Design review of a nanobody against a DUF2218 domain-containing protein

The target was a DUF2218 domain-containing protein from Alphaproteobacteria, and the sequence used may be one domain of it. The modelled site lay mostly on β-strands, with a few loop residues.

Target sequence: MSTIAAKVATPNGGKYVRQVCKHWSHKFEVEVEGDTGKVHFPSAVTTMAGDEEGIAIEITGEDKATLERLTEVVANHIDRFAFREGSLNYEWSWQ

Starting nanobody sequence: QVQLQESGGGLVQPGGSLRLSCAASGTTRPLLRMGWYRQAPGKERELVASITVFGDTNYAESVEGRFTISRDNVKNTLYLQMNSLKPEDTAMYYCRDSVYESWGQGTQVTVSS

Computed backbone of the complex, before any changes:
Amino acid sequence: MSTIAAKVATPNGGKYVRQVCKHWSHKFEVEVEGDTGKVHFPSAVTTMAGDEEGIAIEITGEDKATLERLTEVVANHIDRFAFREGSLNYEWSWQ
Amino acid sequence: QVQLQESGGGLVQPGGSLRLSCAASGTTRPLLRMGWYRQAPGKERELVASITVFGDTNYAESVEGRFTISRDNVKNTLYLQMNSLKPEDTAMYYCRDSVYESWGQGTQVTVSS
Repeated sequence: MSTIAAKVATPNGGKYVRQVCKHWSHKFEVEVEGDTGKVHFPSAVTTMAGDEEGIAIEITGEDKATLERLTEVVANHIDRFAFREGSLNYEWSWQ
Repeated sequence: QVQLQESGGGLVQPGGSLRLSCAASGTTRPLLRMGWYRQAPGKERELVASITVFGDTNYAESVEGRFTISRDNVKNTLYLQMNSLKPEDTAMYYCRDSVYESWGQGTQVTVSS
């Protein structure tokens, strides 16, 4: 079981977390509490928390290669909602 | 960065109980995962238990059934209820946050007759 995490600076972190969780709720099991969300992918779970300073993201699963691919999936989906800001800066690190 | 302050450590007899607290300050963001770690003299720091903002828990095998981790998301406070304490539980106990990767200063737990 491995975890990869990122922090992303944005004044709209809460909004993006809610938008991305709503988007994924059409395909995956999603749990939401305030501006936090948990998304169950087939082989991993991602959790996100947003506020006016940014977004904290964790992706946890058994396969590191899958987690690395999921970092791109998560970042790309958040970026779609953050289109006015352009691409956000993600610094992924293994935990 | 977030500041973490542990409290509740002390000296107890084997079989006794303690409740540790960790107050987090310096952020309004919910901390995704918080955990208790411990370090005995001459040993590496080890995970004792962790809990997510959604209440998902993980325990070290050596403490499962005896320790209970919990949190108050409104207060941003982490707790560890330690029951049936053993001399092997003697250590400095640290609170950790996964979002900011911050550590508290620690609180000493000593289990001795």

Nothing was measured in the lab: every structure was predicted, and every effect was called from those predictions. Residues are numbered sequentially along each chain, not by an antibody scheme. Each candidate was made from the best design so far, called the template, and compared with it. The starting nanobody could not be placed on the target with confidence.

In terms of binding, Leu32→Met in CDR1 presumably left the nanobody on par with the template. The mutation exchanged a branched hydrophobic side chain for a more flexible one of similar size. Neither version had a dependable pose, so there were no contacts to compare, and leucine stayed.

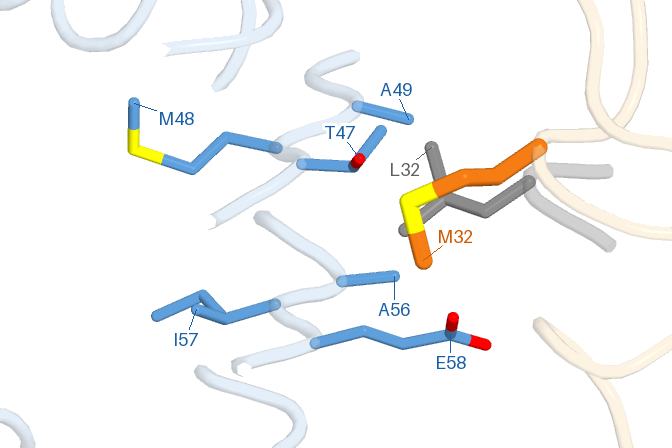
Leu32→Met beside target Thr47, Ala49, Ala56 and Glu58, with the old side chain in gray, the new one in orange and target residues in blue. Throughout, dashed lines are the polar contacts of just the one model drawn; only those that persist from model to model count as bonds in the text.

The Leu32→Tyr/Phe54→Ile candidate was predicted to bind less avidly than the template. It put a larger, aromatic side chain into CDR1 and removed one from CDR2. The pose remained uncertain, and the loss could not be assigned to either mutation alone. Both were dropped.

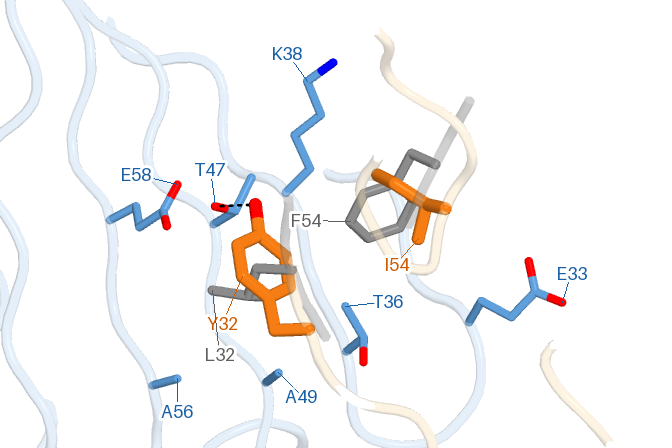
Leu32→Tyr/Phe54→Ile with target Thr36, Lys38, Thr47, Ala49 and Glu58.

With Asp56→Tyr in CDR2, the modelled complex weakened. A short, negatively charged side chain had given way to a bulky neutral one. Either the charge or the size could have mattered, and without a reliable pose the two could not be told apart.

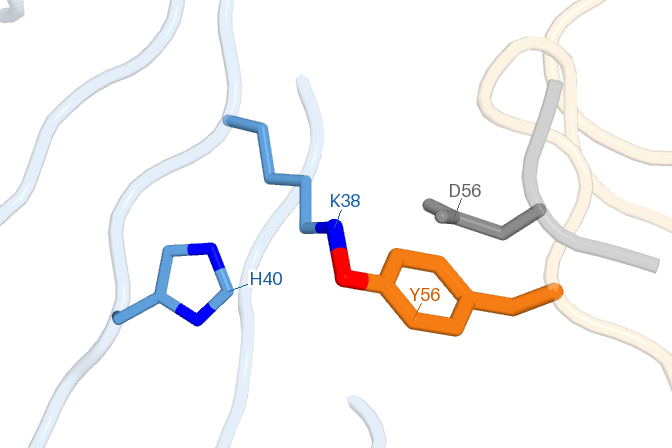
Asp56→Tyr with target Lys38 and His40.

The complex with the nanobody bearing Asp56→Asn was likely looser than with the template. Asparagine keeps nearly the shape of aspartate but has no charge. Since both neutral replacements fared worse, the negative charge was probably useful, though no trustworthy contacts were available to confirm this. Asp56 was retained.

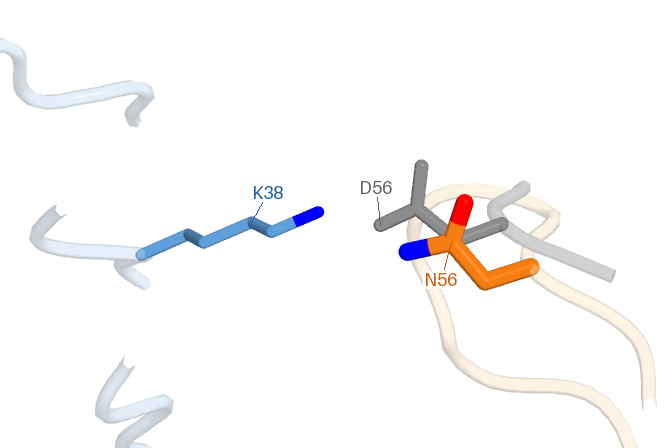
Asp56→Asn with target Lys38.

Tyr100→Glu in CDR3 was expected to improve binding greatly. The nanobody now took up a confident pose, in which Glu100 lay against target Lys7 and formed a salt bridge with it. A carboxylate can pair with the charged tip of a lysine as a neutral tyrosine cannot, and this pairing may have settled the nanobody in one orientation. The candidate became the template.

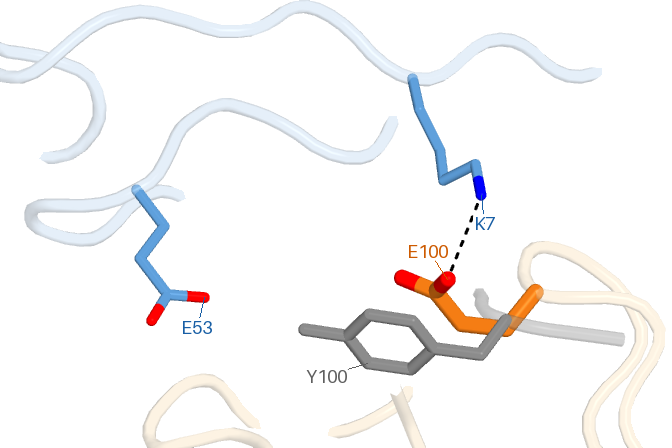
Tyr100→Glu with target Lys7 and Glu53.

The predicted effect of Arg33→Tyr in CDR1 was strongly unfavorable for binding. Arg33 had rested on target Glu58 and made a salt bridge with it, whereas with tyrosine the nanobody could no longer be placed reliably. Tyrosine can donate a hydrogen bond, but its long, rigid side chain may have held the hydroxyl in the wrong place for that carboxylate. The mutation was discarded.

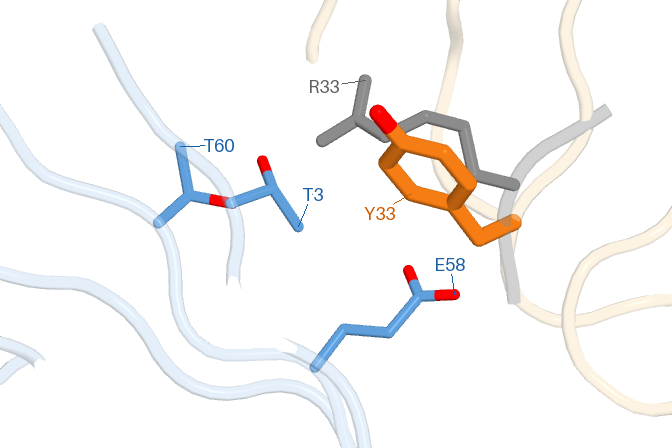
Arg33→Tyr with target Thr3, Glu58 and Thr60.

For binding the target, Leu32→Val/Arg33→His presumably made the nanobody superior to the template. The smaller Val32 kept leucine's contacts with target Thr47, Ala49, Ala56 and Glu58, while giving up Met48 and Ile57. His33 stayed against target Glu58, with a hydrogen bond in place of the salt bridge, so a full positive charge was apparently not required there.

The surrounding contacts shifted too. The nanobody's Pro30 came to rest on target Thr36 as its Val53 left that residue, and its Arg96 and Ser98 gained hydrogen bonds to target Gln95 and Glu58, respectively. Two shorter side chains may have let the loops seat better, but neither mutation could be credited alone. Both were carried into the new template.

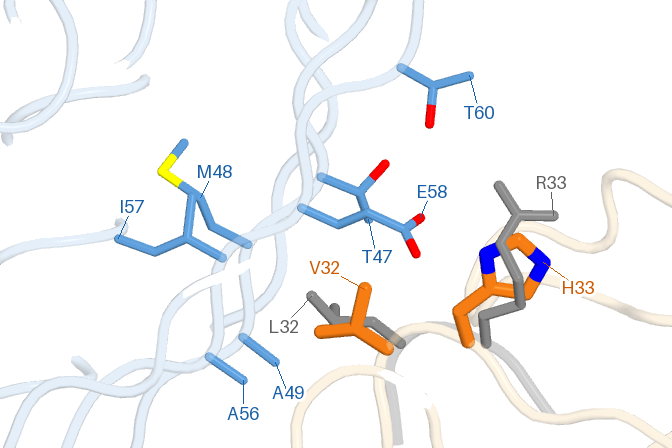
Leu32→Val/Arg33→His with target Thr47, Met48, Ala49, Ala56, Ile57 and Glu58.

The His33→Met candidate was expected to bind far less avidly than the template. Methionine cannot donate the hydrogen bond that histidine had made to target Glu58, and the pose became uncertain. Taken with arginine and tyrosine, this suggested that the position needed a donor of suitable shape to meet the carboxylate. His33 stayed.

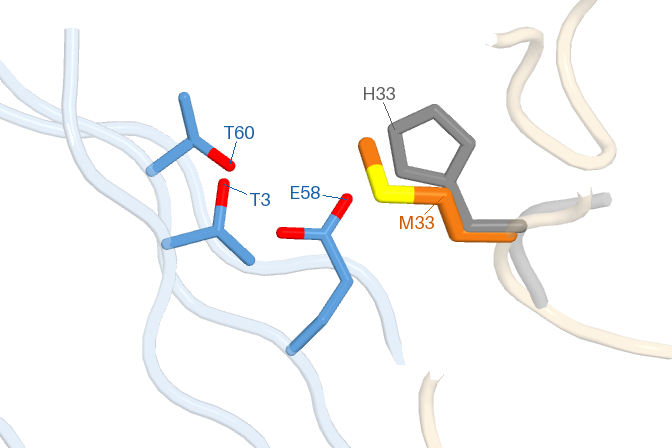
His33→Met with target Thr3, Glu58 and Thr60.

Owing to Val99→Gly in CDR3, the predicted complex weakened sharply. Val99 had sat against target Ala5, Lys7 and Ala56, and no dependable pose survived its removal. Alanines leave a shallow nonpolar surface that a compact branched side chain can cover. Glycine probably left that surface bare and may also have loosened the backbone next to the nanobody's Glu100.

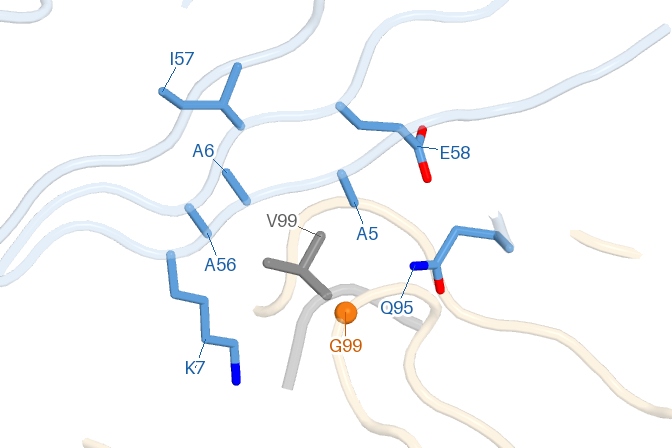
Val99→Gly with target Ala5, Lys7 and Ala56.

The complex formed with Phe54→Trp in CDR2 was likely much looser than with the template. The phenyl ring had spanned target Glu31, Thr36, Gly37, Lys38 and Thr47, where a glycine allows close approach to the strand. With tryptophan, the placement was no longer convincing. The larger double ring may not have fitted that space, and Phe54 was kept.

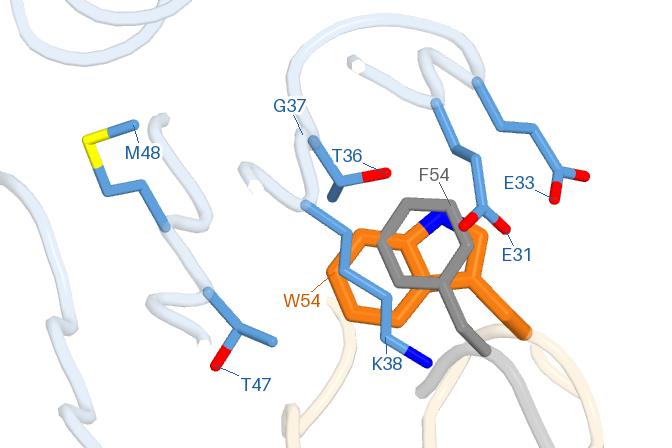
Phe54→Trp with target Glu31, Thr36, Gly37, Lys38 and Thr47.

Pro30→Ser/Arg96→Glu was expected to weaken binding severely. In the template, Pro30 in CDR1 touched target Thr36, and Arg96 in CDR3 was hydrogen-bonded to target Gln95. The candidate had no reliable pose. Serine may have relaxed CDR1, or the charge reversal may have disturbed CDR3, but the two effects could not be separated and neither mutation was kept.

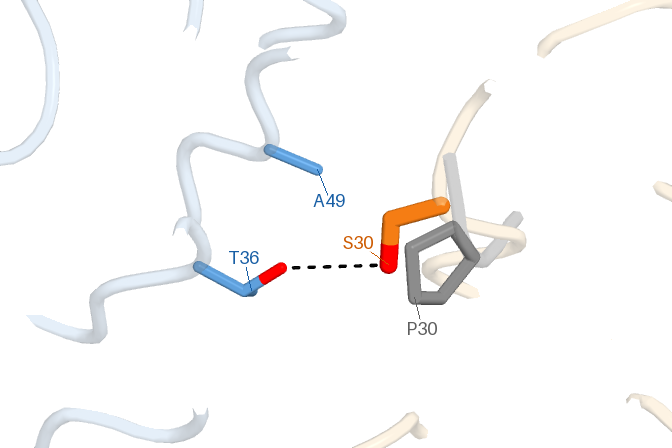
Pro30→Ser with target Thr36 and Ala49.

For Pro30→Trp, the computed effect on binding was heavily unfavorable. Proline's small contact with target Thr36 gave way to an uncertain pose. Proline restricts the backbone, so its value may have lain in shaping CDR1, which would fit both replacements tried here. The bulk of tryptophan could have added to the damage.

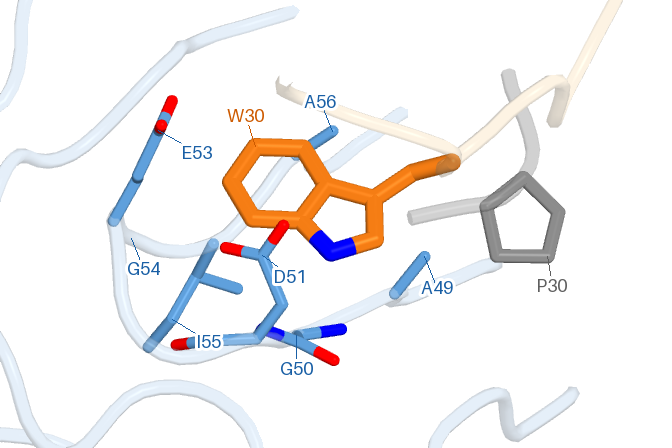
Pro30→Trp with target Ala49, Gly50, Asp51 and Ala56.

As a binder, the Glu100→Phe candidate was presumably far inferior to the template. It removed the carboxylate that had paired with target Lys7, and confidence in the pose went with it. Phenylalanine thus behaved like the original tyrosine. An aromatic ring could lie along a lysine, but it seemed a poor substitute for the opposite charge.

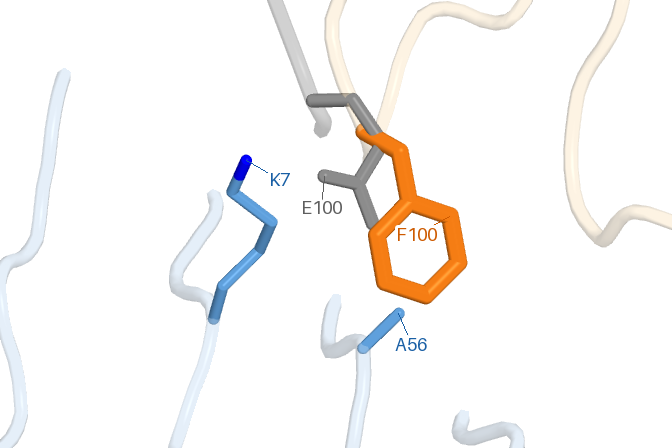
Glu100→Phe with target Lys7 and Ala56.

The Arg29→Lys candidate, altered in CDR1, was predicted to bind less avidly than the template. Like arginine, lysine lay over target Ala49, Gly50 and Asp51, with both a backbone hydrogen bond and a salt bridge to Asp51. The only contact lost was a distant one, between the nanobody's Ser98 and target Gln95, so the contacts hardly explained the decline. Arginine's flat, broad head may simply have suited this patch better, and it was retained.

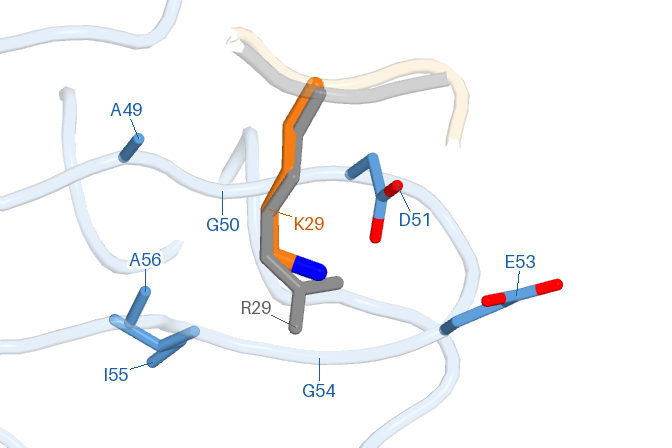
Arg29→Lys with target Ala49, Gly50 and Asp51.

With Phe54→Leu, the modelled complex weakened greatly. Leucine remained hydrophobic but lacked the flat ring that had covered target Glu31, Thr36, Gly37, Lys38 and Thr47, and the nanobody lost its well-defined position. Alongside the result for tryptophan, and consistent with the earlier candidate carrying isoleucine, this pointed to a need for phenylalanine's particular size and shape.

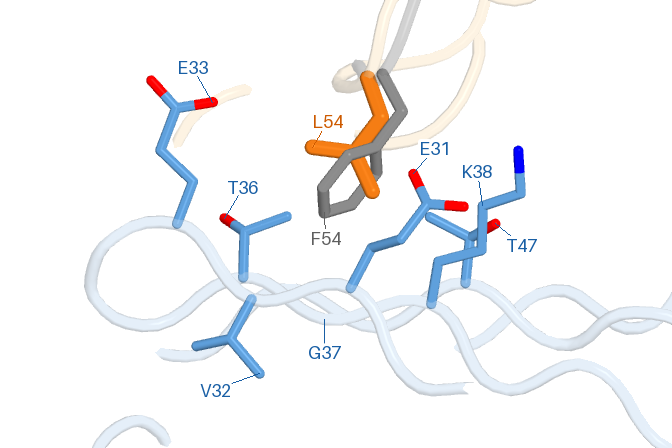
Phe54→Leu with target Glu31, Thr36, Gly37, Lys38 and Thr47.

The complex bearing Arg29→Glu was likely far looser than the template's. The mutation put a negative charge where arginine had formed a salt bridge with target Asp51, and no credible pose remained. Repulsion was the probable cause. Lysine had preserved both the charge and the pose at a smaller predicted cost, so charge appeared to matter most here and shape second.

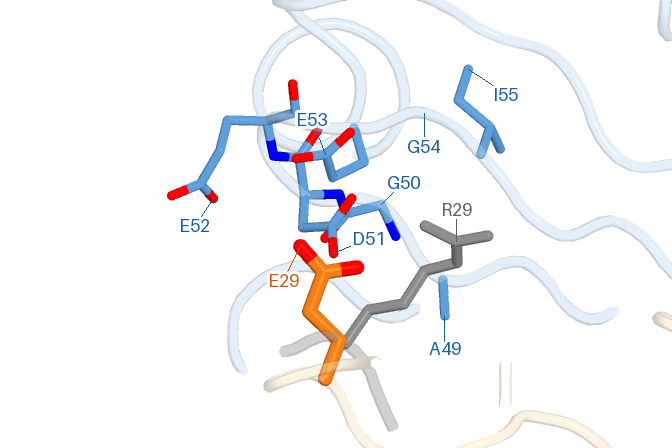
Arg29→Glu, with the variant laid onto the earlier design's pose, beside target Ala49, Gly50, Asp51, Glu52 and Glu53.

Ser98→Gly in CDR3 was expected to improve binding. Ser98 had made a hydrogen bond to target Glu58 and had lain against target Gln95, with a backbone hydrogen bond to it. Gly98 only grazed Gln95, and the nanobody's Arg96 also lost its hydrogen bond to that residue. These losses did not explain the gain, although glycine's backbone freedom may have let CDR3 settle more comfortably. The candidate became the template.

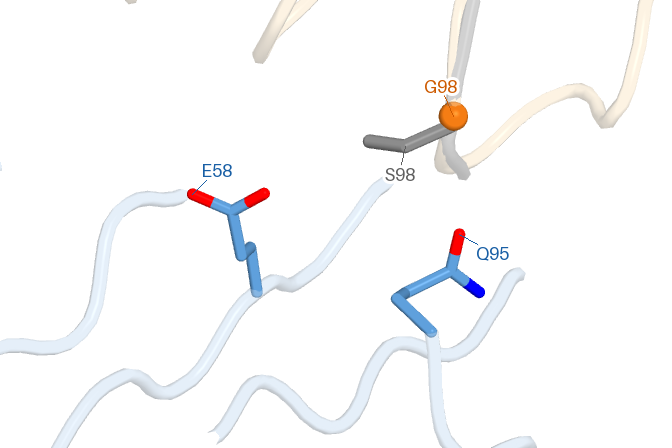
Ser98→Gly with target Glu58 and Gln95.

That template was the best design overall, carrying Leu32→Val/Arg33→His/Ser98→Gly/Tyr100→Glu. It was predicted to bind far better than the starting nanobody, although its interface was modelled with only moderate confidence.

Final nanobody sequence: QVQLQESGGGLVQPGGSLRLSCAASGTTRPLVHMGWYRQAPGKERELVASITVFGDTNYAESVEGRFTISRDNVKNTLYLQMNSLKPEDTAMYYCRDGVEESWGQGTQVTVSS

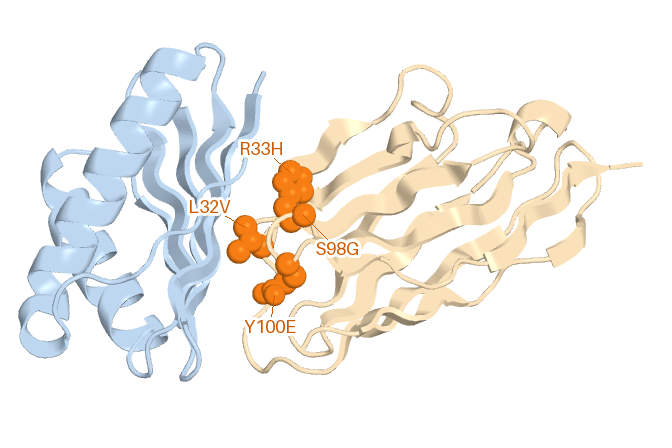
The whole final complex, with the target in pale blue, the nanobody in pale orange and the side chains that differ from the start as orange spheres.

On this target, the predictions favored a nanobody that gave the charged side chains of the site suitable partners. Glu100 paired with target Lys7, and its introduction was the step that produced a confident pose. Position 29 needed a positive charge for target Asp51, preferably arginine. Position 33 needed a well-placed hydrogen-bond donor for target Glu58, supplied by histidine or arginine. The nanobody's Asp56 formed a salt bridge with target Lys38 in the final model, which may explain the earlier preference for a charge there. Its Thr28 and Glu101 added hydrogen bonds to target Asp51 and Ser93, respectively, but were never varied.

Between these polar contacts, the predictions favored closely fitting nonpolar side chains. Phe54 covered the target patch around Thr36, Gly37, Lys38 and Thr47, and Pro30 also touched target Thr36. Val99 lay on target Ala5 and Ala56. Val32 lay on target Thr47, Ala49, Ala56 and Glu58, though it was only ever tested together with His33. Glycine was preferred to serine at position 98, suggesting that the hydrogen bonds to target Gln95 were dispensable.

The changes that the predictions argued against were an aromatic residue at nanobody position 100, an acid at 29, tyrosine or methionine at 33, a neutral residue at 56, a larger or smaller side chain at 54, tryptophan at 30 and glycine at 99.